Researcher: The target is a response regulatory domain-containing protein from Flavobacterium.

Target sequence: MEVLNKMKKGLVYDNQKYFSRFLKYEFEQEFDFNVCRNFDYFDQKLNDYSVIIFVIYSEDEIFDFISVYKKGIPVIVCSFNKIILEKLKKMEDISVLDTSSLRSELIIELRNFFNFSIPQYVQK

Starting nanobody, numbered sequentially along the chain: EVQLVESGGGQVETGGSLRLSCQASGSILDLLAVAWFRQRPGKEREFVATIIIKYDITTYGSSVKGRFTISRDNAKSTVYLQMNSLKPEDTAVYYCYAIKGLSPSWGQGTQVTVSS

Here is the predicted structure of the unmutated complex.
């Protein structure tokens, strides 16, 4: 019996749809992404997810991120805003991604993050 | 639950400055974050600034960035909001807010009034 098609679950916080649609399209063979737009509806079942992806557009969203951030699950924060990225690089247990990079570079960086951070991740 | 007491509010002219203080019970080093919110007349409470204590990361609402500065004094268990270049639209009750673990705490608020 093979378990090759058992997809990992990912949680995406994205108040705008653009980057989360890229994630869903590009990694559809590897992840079932649940997209949340409103931090008020925080998912209490975080342990069901293999990865959490935060897409942050403005500095005030850093407070929203911190309010829900939990250690123990791989976290990557994605932003176009370099000031946000530089601030968040100080945090020990998260990775950051500059979404202004070329599409091919984004895919490589995300796959490197998944391979490093997620047990039993298999690139498809 | 952490107790928070704000002070430093008052009346000031446009272009002036004020410094708000938020004194926490116990050590602020035990807190995840301390933030300032404000409620302008007839408006909902809105984010002003936060400091993430462990990493000393500060962030600001767009309407105050460049004019307000959040800082702390660990020995006094106090977080400050330095407000410069004040405008009439900064008139509000300012609230201190802290997160310890999963438990949020609010202060009672301090009034800031900016006259034209």
């Amino acid at each position: 019996m093979e378990v090759l098609n058992k997809m990992k679950k990912g949680l995406v916080y994205d108040n705008q749809k653009y980057f989360s649609r890229f994630l869903k399209y590009e990694f559809e063979q590897e992840f079932d992404f649940n997209v949340c737009r409103n931090f008020d509806y925080f998912d209490q079942k975080l342990n069901d997810y293999s990865v959490i992806i935060f897409v942050i557009y403005s500095e005030d969203e850093i407070f929203d991120f911190i309010s829900v951030y939990k250690k123990g699950i791989p976290v990557i924060v994605c932003s176009f805003n370099k000031i946000i990225l530089e601030k968040l690089k100080k945090m020990e247990d998260i990775s950051v991604l500059d979404t202004s990079s070329l599409r091919s570079e984004l895919i490589i960086e995300l796959r490197n993050f998944f391979n490093f951070s997620i047990p039993q991740y298999v690139q498809k | 639950e952490v107790q928070l007491v704000e002070s430093g509010g008052g009346q000031v002219e446009t272009g002036g400055s004020l410094r708000l203080s938020c004194q926490a019970s116990g050590s602020i080093l035990d807190l995840l974050a301390v933030a300032w919110f404000r409620q302008r007349p007839g408006k909902e409470r809105e984010f002003v600034a936060t400091i993430i204590i462990k990493y000393d990361i500060t962030t600001y609402g767009s309407s105050v960035k460049g004019r307000f500065t959040i800082s702390r004094d660990n020995a006094k268990s106090t977080v400050y909001l330095q407000m410069n270049s004040l405008k009439p639209e900064d008139t509000a009750v300012y609230y201190c807010y802290a997160i310890k673990g999963l438990s949020p705490s609010w202060g009672q608020g301090t009034q800031v009034t900016v006259s034209s």

Every structure and outcome here is a computational prediction, not an assay result.

The first variant is Ala33→Pro + Lys54→Ile + Ile57→Pro. In CDR1, Ala33 grazes the target's Ile66; in CDR2, Lys54 forms a salt bridge with its Glu92, and Ile57 rests on its Lys87 and Lys90. Is predicted binding weaker?

Modeller: Yes, far weaker, with no reliable pose, so the starting design remains the baseline. Losing the charge pair or constraining the backbone with prolines could each be responsible.

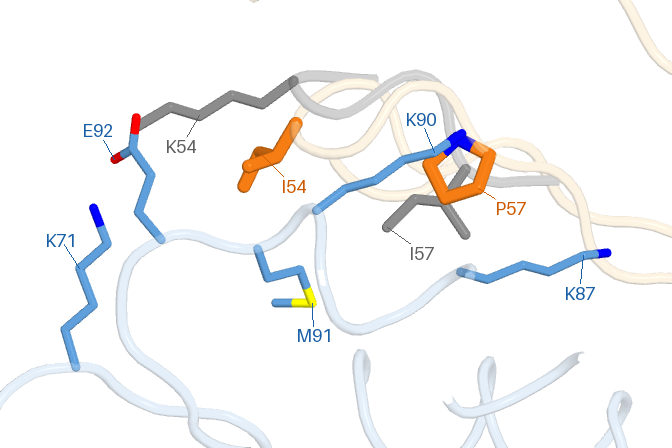
Lys54→Ile and Ile57→Pro are laid onto the earlier pose near target Lys87, Lys90 and Glu92, with old side chains gray, new ones orange and target residues blue. Each close-up shows one of several predicted models, with close polar atoms joined by dashes; a bond that most other predictions lack is treated as absent in the text.

Researcher: Does computed binding rise with Ala33→Trp + Tyr97→Val? Ala33 skims the target's Ile66, and Tyr97 in CDR3 lies against its Phe63.

Modeller: No, it stays about flat, and neither is kept. Trp33 reaches the target's Phe63 and Ile66, while Val97 has no lasting contact. The gain and loss may cancel.

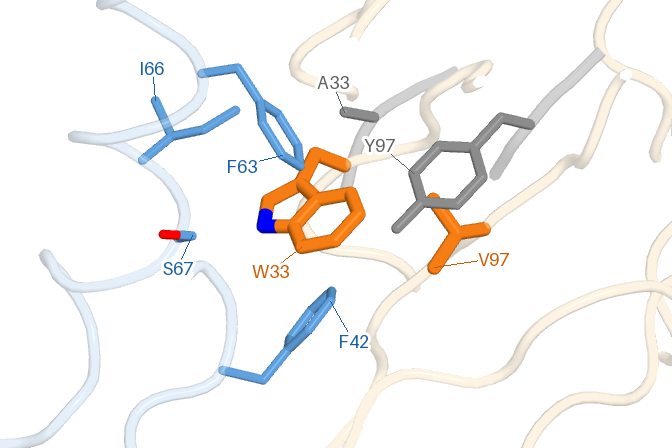
Ala33→Trp and Tyr97→Val are shown with target Phe63 and Ile66.

Researcher: Is Leu32→Ile + Tyr97→Asn predicted to outperform the baseline? Leu32 in CDR1 sits on the target's Ile66, and Tyr97 on its Phe63.

Modeller: It is, and it becomes the baseline. Both new side chains only brush those same partners, so the contacts don't explain the gain, and neither substitution can take sole credit.

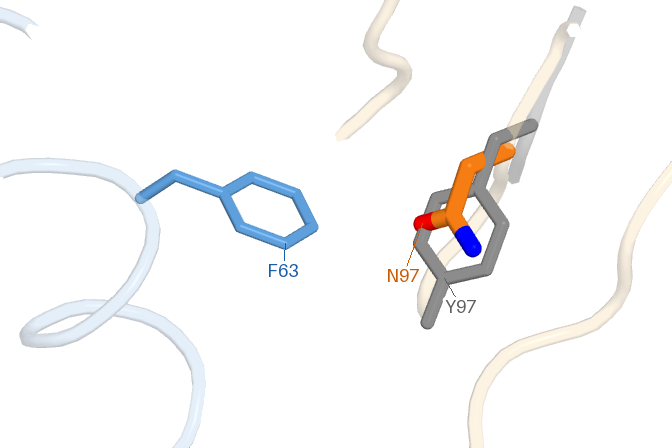
Tyr97→Asn is shown beside target Phe63.

Researcher: Would Ile32→Leu + Ile99→Arg weaken predicted binding? Ile32 just reaches the target's Ile66, and Ile99 in CDR3 leans on its Phe63.

Modeller: Yes, so the baseline stands. Leu32 regains the target's Ile66, and Arg99 meets its Phe63 and hydrogen-bonds to its Ser67, but the binder's Phe47 loses Phe63. A charge beside that hydrophobic patch may cost more than the hydrogen bond returns.

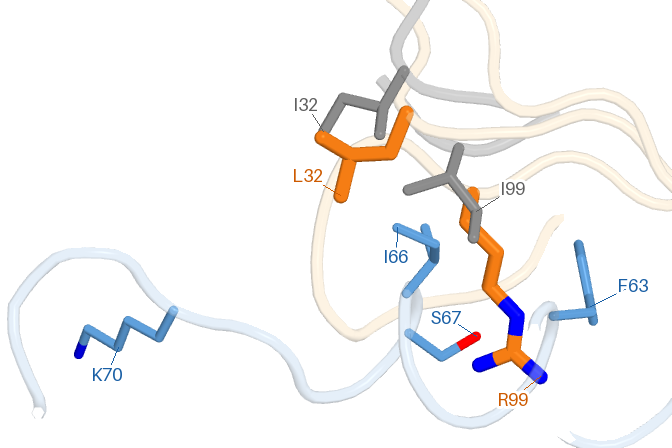
Ile99→Arg and Ile32→Leu are shown with target Phe63, Ile66 and Ser67.

Researcher: Take Ile52→Leu + Ile99→Arg, where Ile52 in CDR2 contacts the target's Ile66, and Ile99 its Phe63. Does modelled binding rise?

Modeller: No, it falls sharply, and the pair is dropped. Leu52 spans the target's Ile62 and Ile66, and Arg99 again bonds to its Ser67. Suspicion falls on the recurring arginine, though it is not isolated.

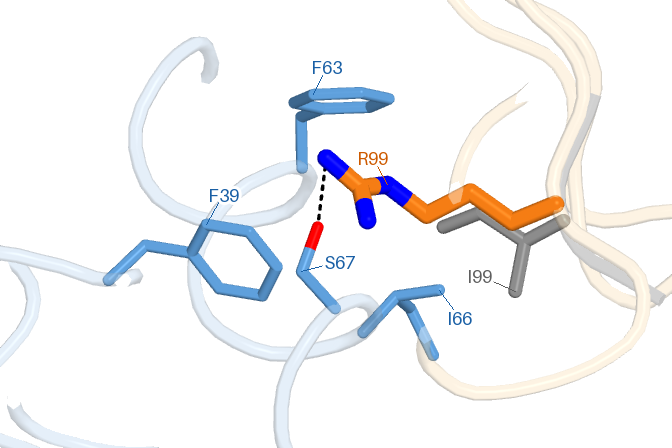
Ile99→Arg is shown near target Phe63, Ile66 and Ser67.

Researcher: Ala35 in CDR1 nestles against the target's Phe63. Is Ala35→Leu expected to beat the baseline?

Modeller: No, it underperforms, so alanine stays. Leu35 still meets the target's Phe63, and the binder's Ala33 settles onto Ile66. Leucine probably crowds the space that receives the phenylalanine ring.

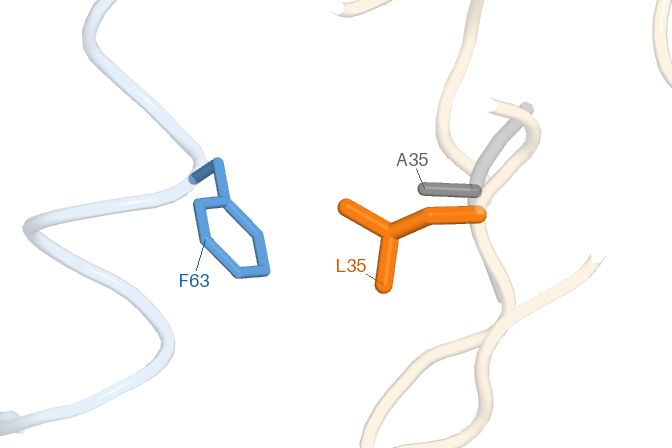
Ala35→Leu is shown beside target Phe63.

Researcher: What about Ile57→Pro alone, replacing the side chain that lies along the target's Lys87 and Lys90? Is predicted binding weaker?

Modeller: Much weaker, with no dependable pose, and it is discarded. Proline lacks a backbone NH and may distort the strand where the binder's Thr58 hydrogen-bonds to the target's Lys87. This substitution could alone account for the first variant's result.

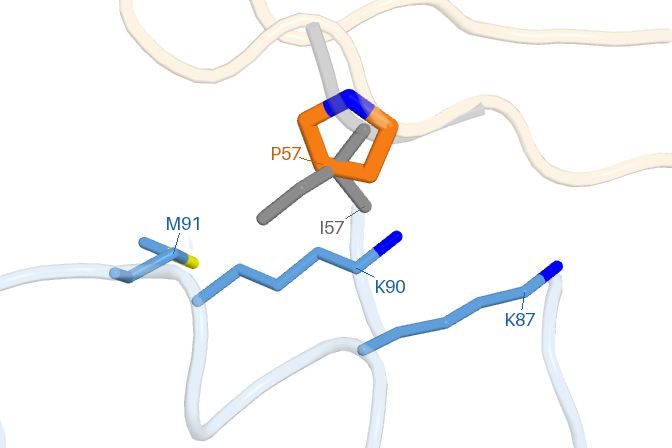
Ile57→Pro is shown with target Lys87, Lys90 and Met91.

Researcher: Does Ala33→Thr raise computed binding? The alanine has only glancing contact with the target's Ile66.

Modeller: No, it falls steeply and no convincing pose emerges, so Ala33 stays. Size alone is an unlikely cause, since an earlier variant tolerated tryptophan. Threonine's branching or hydroxyl may fit poorly here.

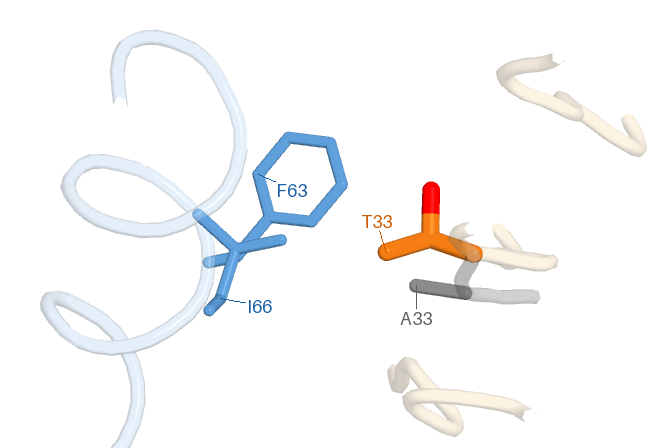
Ala33→Thr is shown near target Phe63 and Ile66.

Researcher: Next is Tyr55→Arg + Ile57→Val + Thr58→Ser, all in CDR2. Tyr55 covers the target's Lys90, Met91 and Glu92, hydrogen-bonding to the Glu92 backbone. Ile57 touches its Lys87 and Lys90, and Thr58 makes the backbone bond to Lys87. Is this predicted to outperform the baseline?

Modeller: It falls far short, without a trustworthy pose, and is set aside. Losing the aromatic ring while shortening nearby side chains plausibly leaves too little to hold this loop on the target.

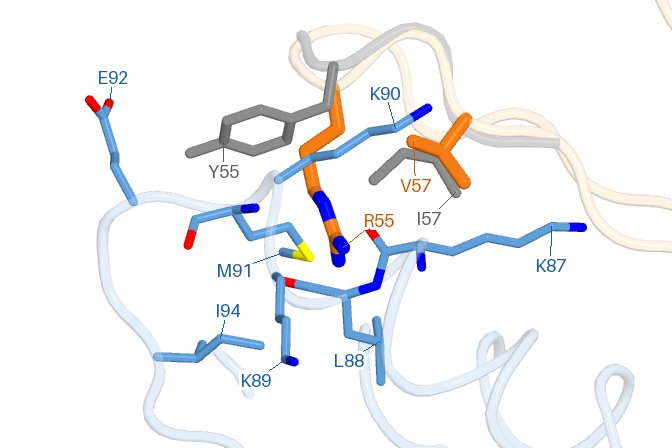
Tyr55→Arg and Ile57→Val are laid onto the earlier pose near target Lys87, Lys90, Met91 and Glu92.

Researcher: Does Tyr55→Trp + Thr58→Ile weaken modelled binding? Tyr55 again starts on the target's Lys90 to Glu92, and Thr58 is bonded to its Lys87.

Modeller: Not weaker, just about equivalent, so the baseline holds. Trp55 spreads onto the target's Ile66, Tyr69, Asp93 and Ile94 and hydrogen-bonds to Asp93. Ile58 keeps the backbone bond, which needs no particular side chain. The binder's Lys54 loses its salt bridge, perhaps offsetting the broader packing.

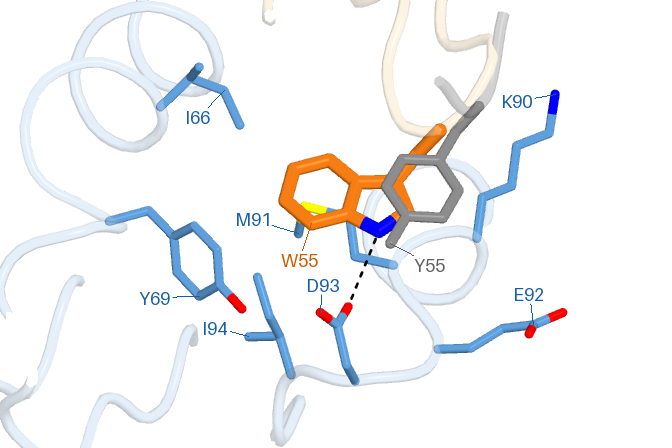
Tyr55→Trp is shown with target Ile66, Tyr69, Met91 and Asp93.

Researcher: Does predicted binding rise with Tyr55→Asp + Ile99→Met? These replace the ring on the target's Lys90 to Glu92 and a contact with its Phe63.

Modeller: No, it drops heavily, leaving no reliable pose, and neither is kept. Aspartate gives up the ring and may repel the target's Glu92 and Asp93, though methionine could contribute too.

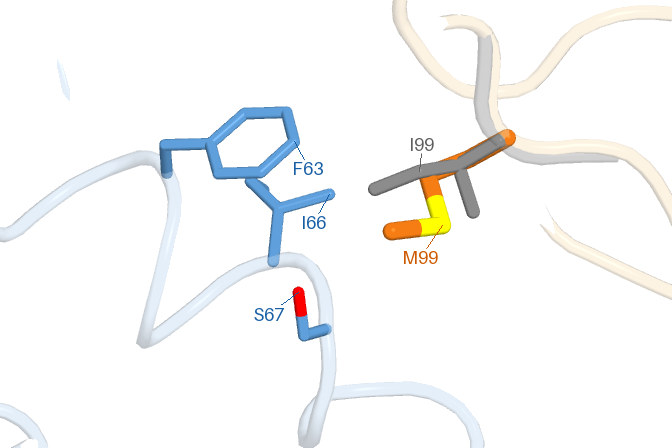
Ile99→Met is laid onto the earlier pose near target Phe63, Ile66 and Ser67.

Researcher: Is Leu29→Ser + Thr50→Ser + Ile57→Leu expected to beat the baseline? Leu29 in CDR1 has no stable target contact, Thr50 in CDR2 meets the target's Phe63, and Ile57 its Lys87 and Lys90.

Modeller: Yes, and all three carry forward. Ser29 stays clear, Ser50 keeps the target's Phe63, and Leu57 lies on its Lys87 and Met91. The binder's Lys54 and Tyr55 switch their polar bonds from Glu92 to Asp93. CDR2 may be better seated, but the contributions cannot be separated.

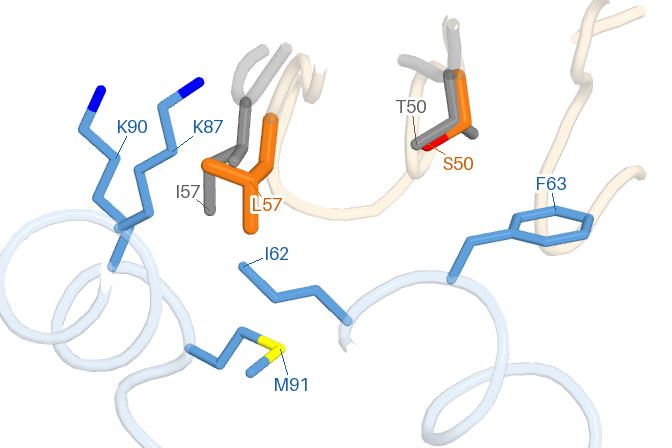
Ile57→Leu and Thr50→Ser are shown with target Phe63, Lys87 and Met91.

Researcher: The binder's Thr59 in CDR2 rests on the target's Glu59 and Ile62. Does Thr59→Leu make predicted binding weaker?

Modeller: Stronger, in fact, making this the baseline. Leu59 keeps both partners and adds the target's Phe63. The longer, nonpolar side chain probably covers that hydrophobic helix face more completely.

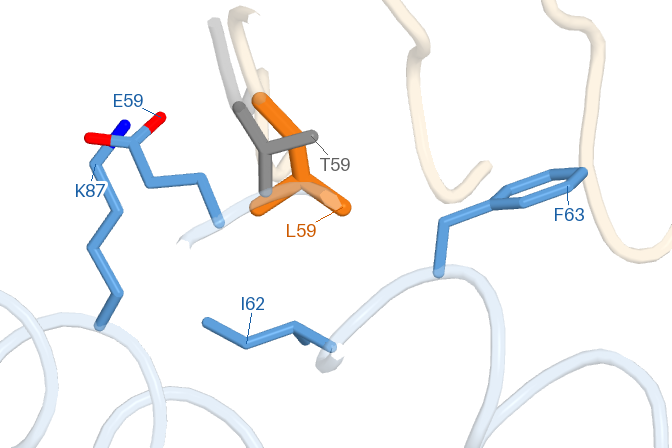
Thr59→Leu is shown with target Glu59, Ile62 and Phe63.

Researcher: Ala33 now sits against the target's Phe63. Does computed binding rise with Ala33→Trp alone?

Modeller: No, it falls a long way, so alanine remains. Trp33 contacts the target's Ile62, Phe63 and Ile66, but the binder's Lys54 loses its bridge to Asp93. The ring tolerated earlier, alongside Val97, may disturb the present fit.

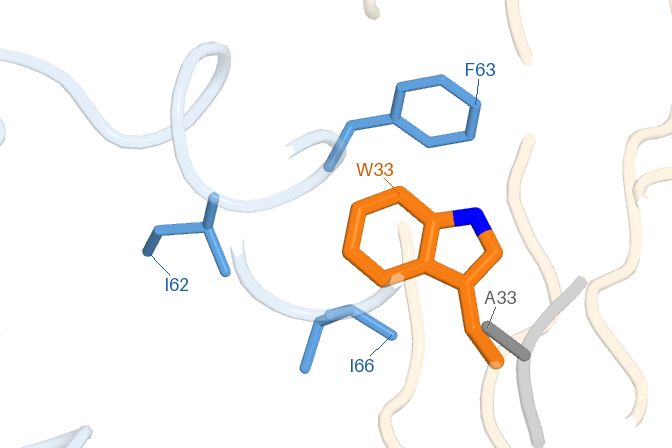
Ala33→Trp is shown with target Ile62, Phe63 and Ile66.

Researcher: Is Ser50→Ala + Ile52→Leu + Leu57→Gly predicted to outperform the baseline? Ser50 touches the target's Phe63, Ile52 its Ile66, and Leu57 its Lys87 and Met91.

Modeller: No, it trails badly and is dropped. Ala50 and Leu52 keep their partners, while Gly57 loses steady contact. The missing leucine is a likely cause, although Leu52 also appeared in an earlier losing variant.

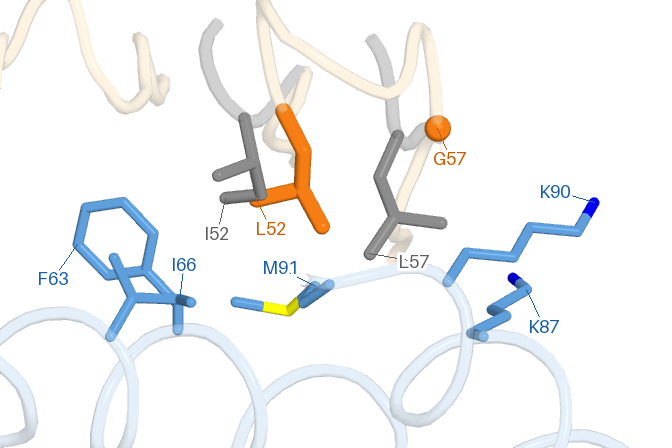
Ile52→Leu and Leu57→Gly are shown with target Ile66, Lys87 and Met91.

Researcher: Would Leu57→Gly + Thr58→Leu + Ile99→Leu weaken modelled binding? Leu57 lies on the target's Lys87 and Met91, Thr58 bonds to its Lys87, and Ile99 touches its Phe63 and Ser67.

Modeller: Yes, greatly, so the baseline is unchanged. Leu58 and Leu99 preserve their contacts, but Gly57 again holds nothing. The binder shifts, and its Lys54 and Tyr55 lose their bonds to the target's Asp93, suggesting that Leu57 helps anchor the loop.

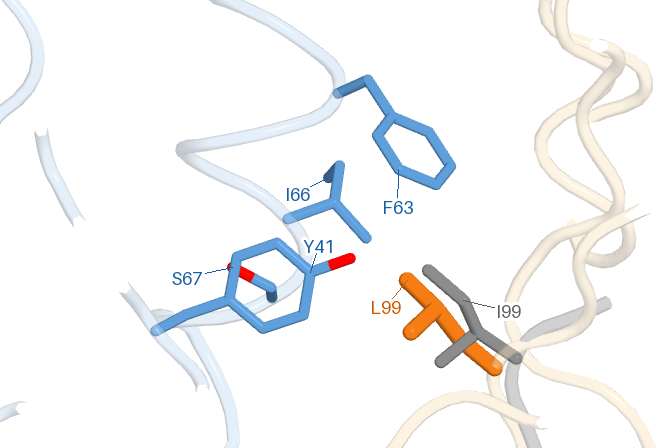
Ile99→Leu is shown near target Phe63 and Ser67.

Researcher: Does predicted binding rise with Ser50→Thr + Leu57→Ile + Ile99→Arg? Ser50 and Ile99 both meet the target's Phe63, and Leu57 its Lys87 and Met91.

Modeller: No, it falls markedly, and none is kept. Thr50 only grazes the target's Phe63, Ile57 adds its Lys90, and Arg99 bonds to its Ser67. The binder's Lys54 returns from Asp93 to Glu92 and nears the like-charged Lys70, while Leu59 loses Phe63. The reversions may undo the improved seating, with arginine possibly adding to the cost.

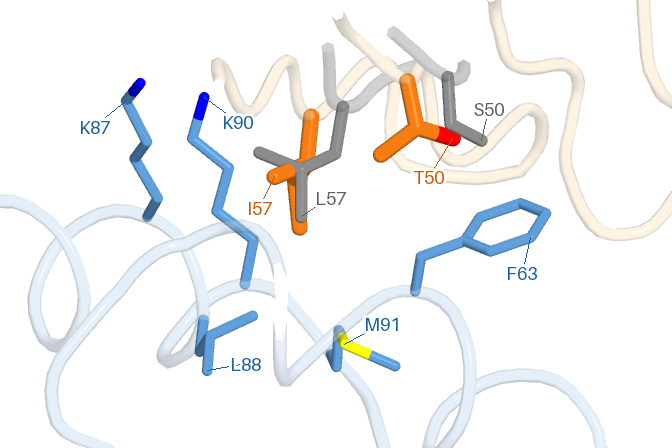
Leu57→Ile and Ser50→Thr are shown with target Phe63, Lys87, Lys90 and Met91.

Researcher: Is Thr58→Ser + Leu59→Asp expected to beat the baseline? Thr58 bonds through its backbone to the target's Lys87, and Leu59 covers the target's Glu59, Ile62 and Phe63.

Modeller: No, it does far worse, with no credible pose, and is rejected. Aspartate probably hurts by putting a negative charge against hydrophobic residues and near the target's Glu59 and Asp60. Serine's share is unknown.

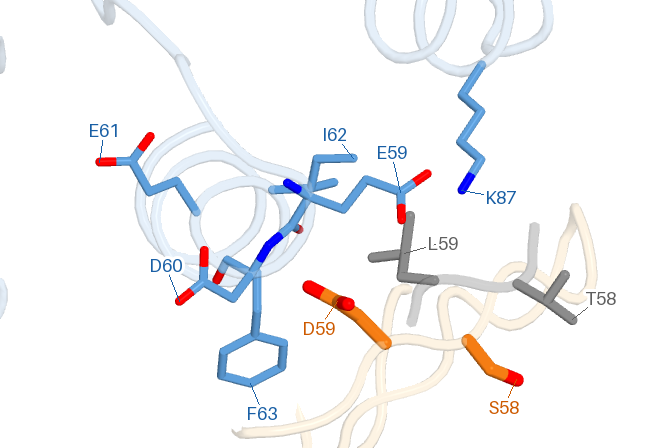
Leu59→Asp and Thr58→Ser are shown with target Glu59, Ile62, Phe63 and Lys87.

Researcher: Does Ser50→Val + Leu102→Val weaken predicted binding? Ser50 contacts the target's Phe63, and Leu102 in CDR3 skims its Lys70.

Modeller: Yes, by a wide margin, so neither is kept. Val50 only brushes the target's Ile62, and Val102 its Lys71. The binder's Ala33 and Leu59 lose Phe63, and Lys54 loses Asp93. Branched valine at 50 may push the binder off the central ring, though it is not isolated.

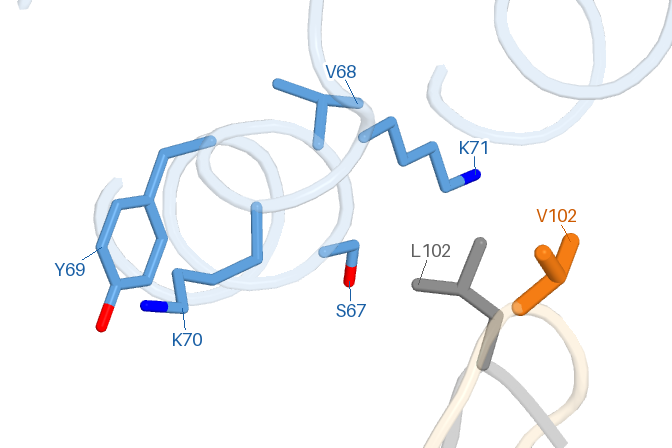
Leu102→Val is shown near target Lys70 and Lys71.

Researcher: Which design is best overall, and what does this target want?

Modeller: The best carries Leu29→Ser + Leu32→Ile + Thr50→Ser + Ile57→Leu + Thr59→Leu + Tyr97→Asn. It is predicted to bind far better than the starting design, with a confidently modelled interface.

Final sequence: EVQLVESGGGQVETGGSLRLSCQASGSISDLIAVAWFRQRPGKEREFVASIIIKYDLTLYGSSVKGRFTISRDNAKSTVYLQMNSLKPEDTAVYYCNAIKGLSPSWGQGTQVTVSS

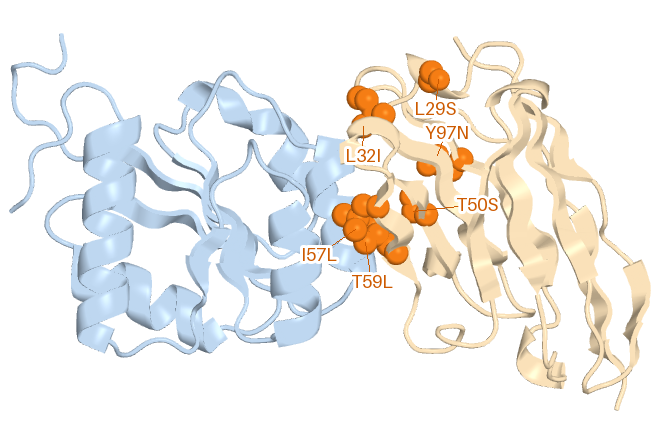
The final complex shows the target in pale blue, the binder in pale orange and side chains that differ from the start as orange spheres.

The predictions favor a snug, mostly nonpolar cradle for the target's Phe63. On the binder, that means small Ala33, Ala35 and Ser50, aromatic framework residues Phe37 and Phe47, and aliphatic Leu59 and Ile99, with Ile52 on the neighboring target Ile66. Leu59 is the only gain traced to a single substitution.

Alongside, they favor Leu57 on the target's Lys87 and Met91, a backbone hydrogen bond from binder position 58 to Lys87, an aromatic ring at 55, and Lys54 paired with the target's Asp93. The binder's Tyr60 and Lys65 add a backbone hydrogen bond and a salt bridge to the target's Glu59.

They argue against proline at binder position 57, leucine at 35, and threonine or, in the improved design, tryptophan at 33. Glycine at 57, valine at 50, leucine at 52 and charges at 55, 59 or 99 also look unfavorable, though only seen in combinations. Added contacts often bring no predicted gain, so preserving the fit around Phe63 and the seating of CDR2 appears to matter more.